Side-chain replacements in a minibinder against a fatty acid hydroxylase domain

The target is a fatty acid hydroxylase domain-containing protein from a viral metagenome, and the sequence used here may be a single domain of it. Its binding site combines helices and loops, with lysines and histidines lying beside exposed hydrophobic side chains.

Target sequence: MFDLYSSIQILGGVLFMSTFTSYATCKFYNYPFINPEYSVEKIYNRSKTMVTNLFIVTSETVFLTSNILYPRLDQQPHSLIHSSANIFLYVLCVELFYYTYHIWIHKNPLYKYIHADHHTSINVYPFDTFYINLYDYQFLILSLGVPLMIVKVNMFEHILTLYYYLTYSYLTHSKILGEHHHIHHKKFVYNFCLSIPIFDILFGTYYNNKNNNEKRVI

The starting design is a 69-residue minibinder: SEEIKKMMAETKKYIEAGQLEKAKELVHKAEDLNDNAEPGDDSEAIKDELDQLERDTNKPLYERALAAQ

Backbone model:
Amino acid sequence: MFDLYSSIQILGGVLFMSTFTSYATCKFYNYPFINPEYSVEKIYNRSKTMVTNLFIVTSETVFLTSNILYPRLDQQPHSLIHSSANIFLYVLCVELFYYTYHIWIHKNPLYKYIHADHHTSINVYPFDTFYINLYDYQFLILSLGVPLMIVKVNMFEHILTLYYYLTYSYLTHSKILGEHHHIHHKKFVYNFCLSIPIFDILFGTYYNNKNNNEKRVI
Amino acid sequence: SEEIKKMMAETKKYIEAGQLEKAKELVHKAEDLNDNAEPGDDSEAIKDELDQLERDTNKPLYERALAAQ
């Protein structure tokens, strides 16, 4: 069993740093972190829901990582090239699992029970990233956790990938890193990848508002 | 931009009347016009409102299609 306190520190640290980095990035680009049209009451109610769900899910994830996932990690340091390859493969694996869940739920009648709550975020901002219910959260956890059983990463590679994916998840709810996830919230049936839209491109679900020359020339 | 604002008001009326297919056509037309227009003082505000109107149109259409399967 991996130390429970160490799992709390790793997961809590990554969550804090991804949130901080995302907020700082928004400040740097003069982009709102929270929808400017949200009332104080809406911010409070969403924050309360997000904190509650995050506490429950983090508690679950701490036990999962301590008992199953973190004891299985590679204990050896890796060269820069080895770590880069591992991180790349780990990111691709996470995105593939999430893409598969995400496209499936958007075509399934269970959408209204599982994923619809996230789509109540109308003009999405990074604040809305984790406005998801507990059912939706389970699939996110699986998308992040199952790849640890497939790609033999060490703790450094895991932390860096988790930090990257969570930070990107925040920022893809802005327009700083592109509009693909914003388009998903607007159109529902395109752009199911959360970070880089590689599987949308490969599997034909990618939508881009800017279809090259004709819409921009005038 | 006056033409685009007129189209936005008409889109709202179609949504309220439940004529979602007409609303979808009109909001896409308005978005195309706004994307091709010279940027004005209110270009970003218009883009934001068009995004909202598209969401208000697309969401009930998507939910209707999902319920029908």

The binder lays its third helix across the site. Binder K47, D51 and E54 form salt bridges, Q52 and R55 rest against target I122, N58 and K59 meet target F188, and Y62 and L66 reach target Y111. Each step alters the baseline, the best design up to that point, and is compared with it. Every structure, and every gain, loss or lack of change described, is a computed estimate rather than a measurement.

The first step, R55→Q, is predicted to weaken binding. Binder R55 lies against target I122, N123 and K186, whereas the glutamine variant has no reliable pose. A shorter, flexible amide may fill this space less well, and arginine stays.

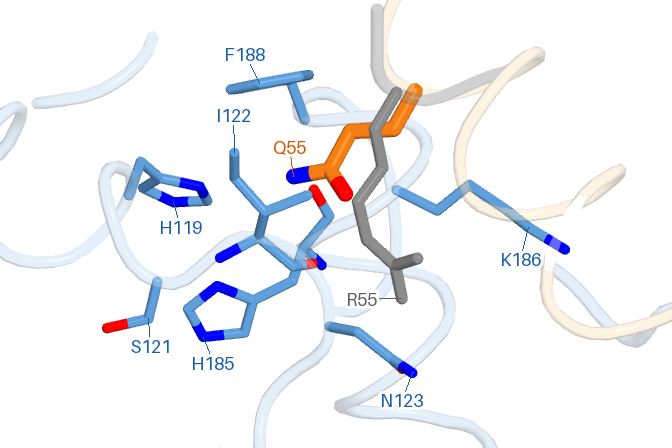
R55→Q overlaid on the earlier pose near target I122, N123 and K186, with the old side chain gray, the new one orange and target residues blue. Only one of the repeated predictions is pictured each time, with dashes for its possible hydrogen bonds; the text follows the consensus of the predictions, so the two can differ.

D51→E is expected to hurt. The binder's aspartate forms salt bridges with target K175 and K186, and with glutamate the model cannot place the binder confidently. Since the charge is unchanged, the extra methylene probably puts the carboxylate in a less suitable position.

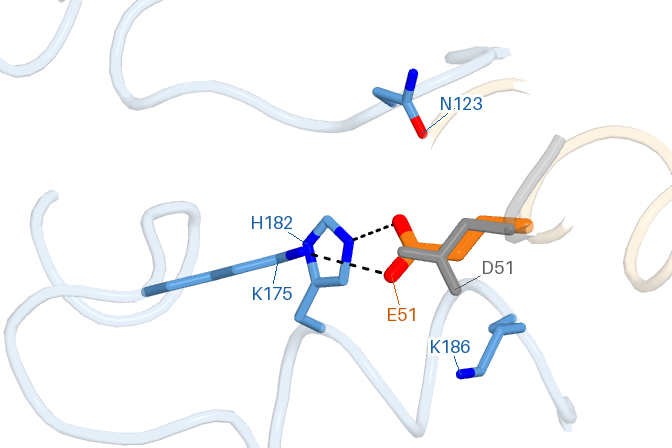
D51→E with target K175, H182 and K186.

With E54→H, the design is less likely to bind, by the model. Binder E54 pairs with target K186 and K187, while the variant yields no dependable complex. A mostly neutral histidine is presumably a poor substitute for an acid beside these lysines.

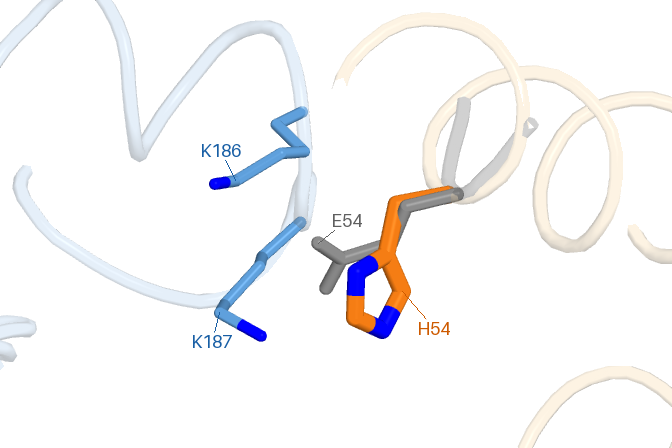
E54→H overlaid on the earlier pose, with target K186 and K187.

K47→A/E54→A/Q69→H is predicted to impair binding, and leaves the pose uncertain. The alanines remove the groups that bridge binder K47 to target E179 and binder E54 to target K186 and K187. Binder Q69, at the chain's end, only grazes target K107 and P109. Lost charge pairing is a plausible cause, but the replacements cannot be judged separately.

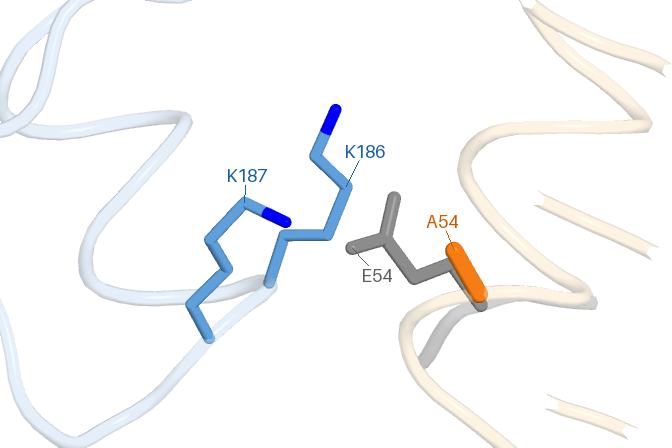
E54→A overlaid on the earlier pose, with target K186 and K187.

E31→S/N36→I/L66→F is expected to hurt, again without a credible pose. In the binder's second helix, E31 only brushes target K186 and N36 has no consistent partner. Binder L66 sits against target K107 and Y111, where phenylalanine might be too bulky, though nothing isolates that effect.

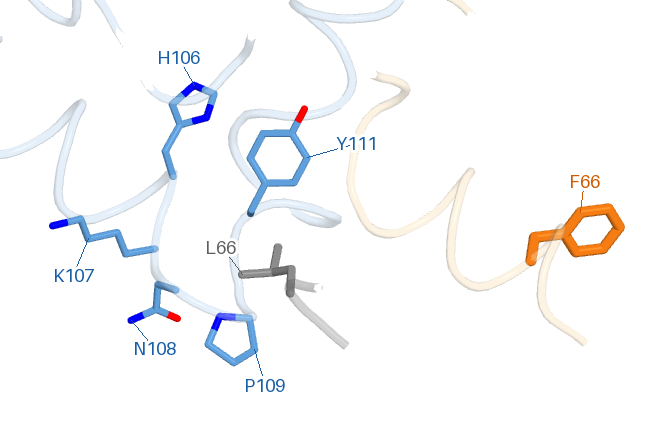
L66→F overlaid on the earlier pose, with target K107, P109 and Y111.

K47→E/E54→D/R55→K is predicted to weaken binding. It reverses the charge facing target E179, shortens the acid serving target K186 and K187, and removes the guanidinium near target I122 and N123. No trustworthy pose results, and any of these changes could be responsible. The starting design remains the baseline.

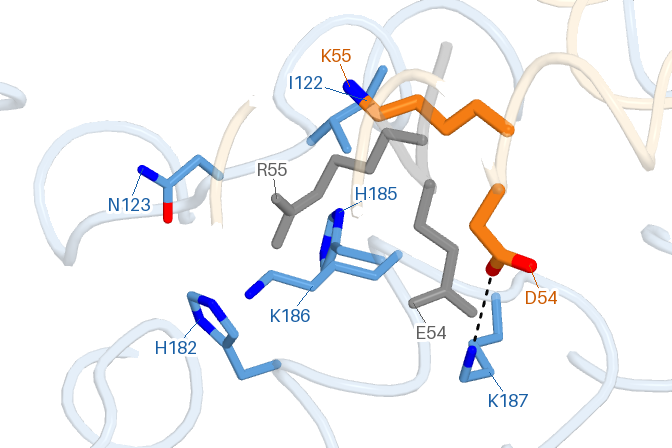
R55→K and E54→D with target I122, N123, K186 and K187.

R55→H is predicted to strengthen binding greatly. Where arginine lay against target I122, N123 and K186, histidine hydrogen-bonds to the backbone of target H119 and fits against I122 and F188. Elsewhere, binder D51 gains a hydrogen bond to target H182, while binder K47 comes close to the like-charged target K186. A compact ring that offers both a flat face and a polar nitrogen seems to suit this spot, which would also explain why glutamine does not. H55 enters the baseline.

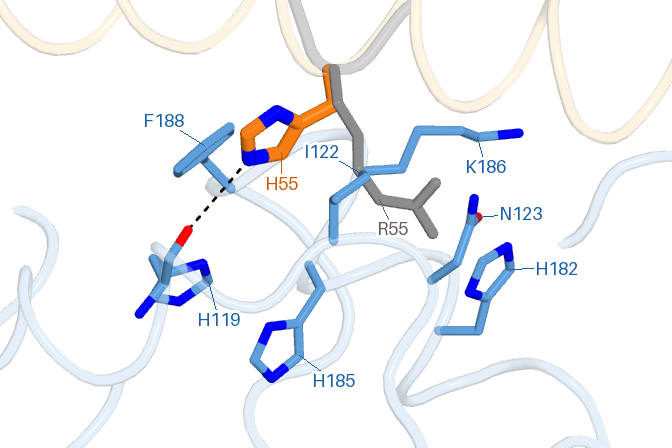
R55→H with target H119, I122, N123 and F188.

The next step, E31→H, is predicted to impair binding. Either side chain makes only marginal contact with target K186, so the direct contacts explain little. Binder L66 gains contact with target P109, and binder K47 moves away from target K186, but the D51 hydrogen bond to target H182 and the packing of E54 against target K186 are lost. Removing negative charge near this lysine may unsettle the interface, and E31 is kept.

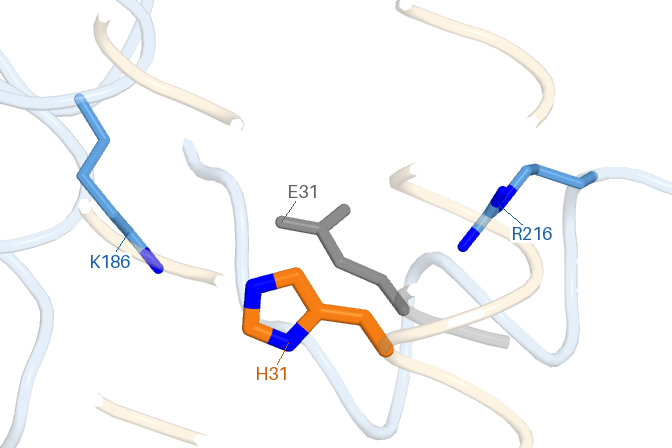
E31→H with target K186 and R216.

Q52→K is expected to help. Lysine preserves the contact that glutamine made with target I122 and adds a salt bridge to target E37. Its hydrocarbon stem and charged tip appear to serve these neighbours together. Binder D48 also gains a backbone hydrogen bond with target N123, and binder N58 meets target K187, although binder E49 approaches the like-charged E37 and binder D51 loses its bond to target H182. K52 is carried forward.

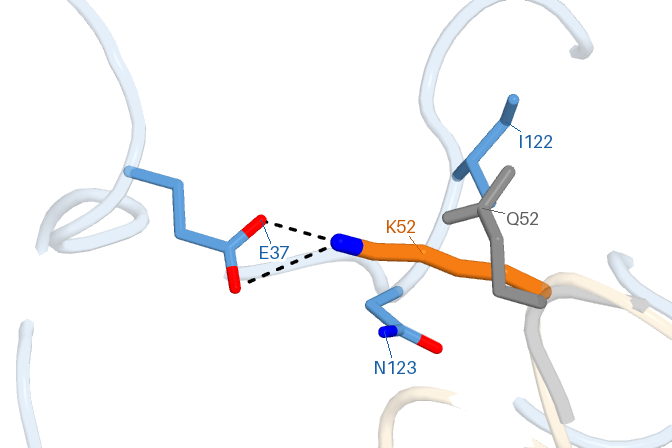
Q52→K with target E37, I122 and N123.

Y62→H leaves predicted binding about the same. Tyrosine hydrogen-bonds to the side chain and backbone of target H106 and lies against H106, Y111, F188, V189 and I218. Histidine keeps the backbone bond and the contacts with the aromatic residues, suggesting that the smaller ring supplies most of what matters. The baseline retains tyrosine.

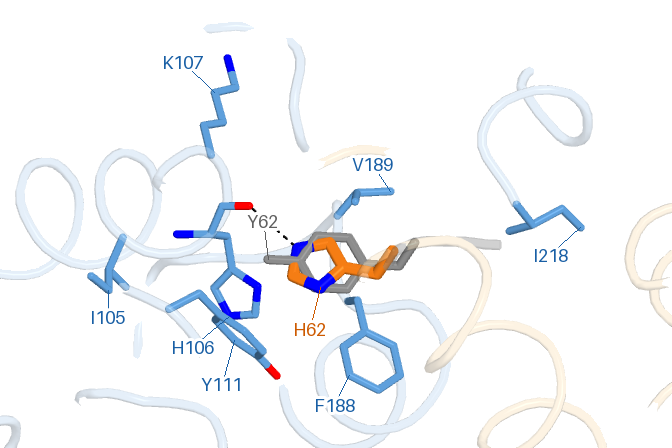
Y62→H with target H106, Y111, F188, V189 and I218.

D56→L makes the design far less likely to bind, by the model. Binder D56 only skims target I122, yet the leucine variant has no convincing pose. So marginal a contact does not account for so large a loss, and the replacement is set aside.

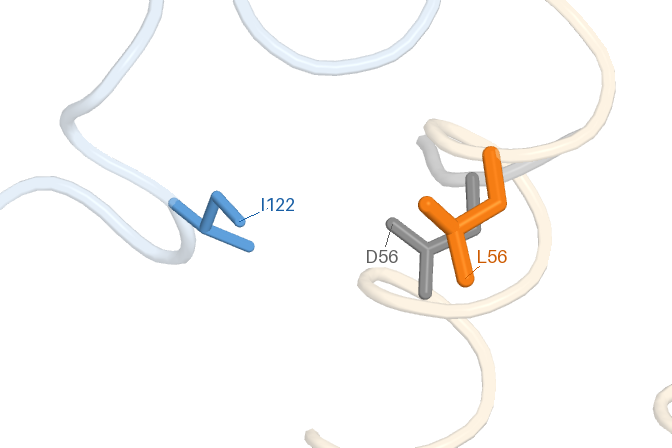
D56→L overlaid on the earlier pose, with target I122.

H28→L/D56→L/Y62→H is predicted to improve binding. Binder position 28, in the second helix, gives up a hydrogen bond to target E214 and now only brushes K187 and E214. Binder L56 settles against target I122, a reasonable hydrophobic pairing, while H62 hydrogen-bonds to target H106 and lies against Y111 and F188. Binder H55 adds packing and a backbone hydrogen bond with target H185, whereas binder N58 and L66 lose contact with target K187 and N108, respectively. On their own, D56→L is strongly unfavorable and Y62→H is neutral, and H28→L is untested alone. The gain therefore belongs to the combination, which becomes the baseline.

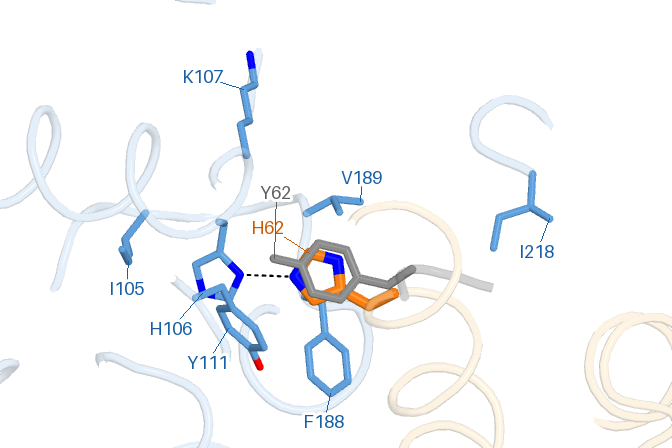
Y62→H with target H106, Y111 and F188.

E54→M is predicted to weaken binding severely, leaving no reliable pose. Binder E54 both packs against and forms salt bridges with target K186 and K187, despite lying near the acidic target E214. Methionine could supply the packing but not the charge. Together with the histidine result, this suggests that the carboxylate is what the lysines need.

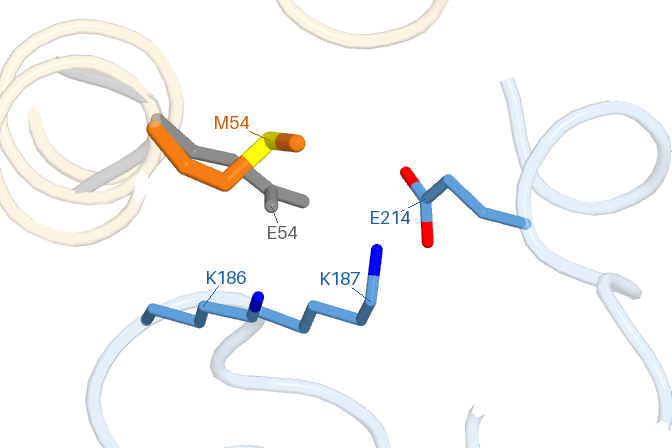
E54→M overlaid on the earlier pose, with target K186, K187 and E214.

The reversion K52→Q is expected to hurt. Glutamine still meets target I122 and also touches N123, but the salt bridge to target E37 disappears. Lysine is thus preferred in both backgrounds, probably for that charge pair, and it stays.

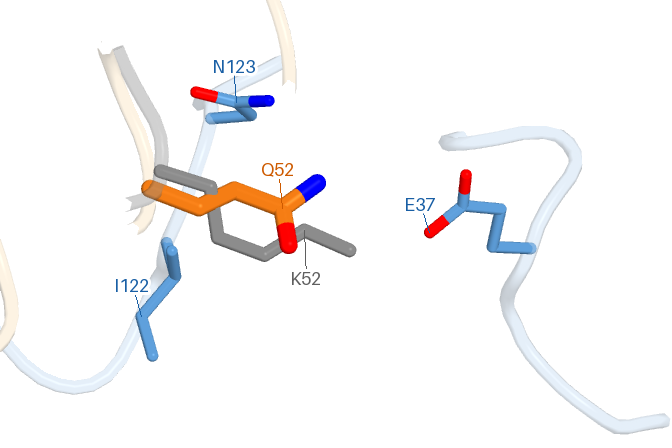
K52→Q with target E37, I122 and N123.

E31→D has no appreciable effect on predicted binding. In this baseline binder E31 forms a salt bridge with target K186, while the shorter aspartate makes no lasting contact. The bridge itself seems dispensable, although the earlier histidine result hints that negative charge nearby is useful. The baseline is unchanged.

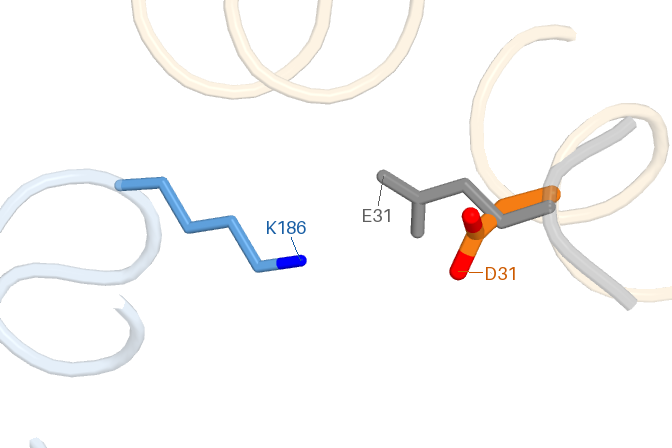
E31→D with target K186.

The best design overall carries H28→L/Q52→K/R55→H/D56→L/Y62→H. It has a confidently modelled interface and is predicted to bind much more strongly than the starting design.

Final sequence: SEEIKKMMAETKKYIEAGQLEKAKELVLKAEDLNDNAEPGDDSEAIKDELDKLEHLTNKPLHERALAAQ

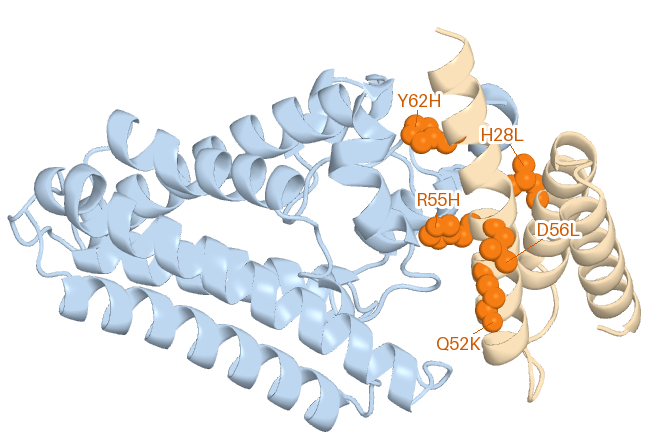
The whole final complex, with the target pale blue, the binder pale orange and side chains that differ from the start as orange spheres.

For this target, the predictions favor a helix that presents acids to the lysine patch: aspartate at binder position 51 for target K175 and K186, and glutamate at 54 for K186 and K187, with either acid nearby at 31. They favor histidine at 55, against target I122 and F188 and bonded to the backbone of H119 and H185, and lysine at 52 to reach target E37. At 62, either tyrosine or histidine suits target H106, Y111 and F188. Binder N58 and K59 against target F188, and L66 against target K107 and Y111, complete the modelled interface, though none is varied alone. The predictions argue against lengthening the acid at 51, removing the charge at 54, and placing glutamine at 52 or 55 or histidine at 31. Leucine at 56 is favored only in company with the replacements at 28 and 62.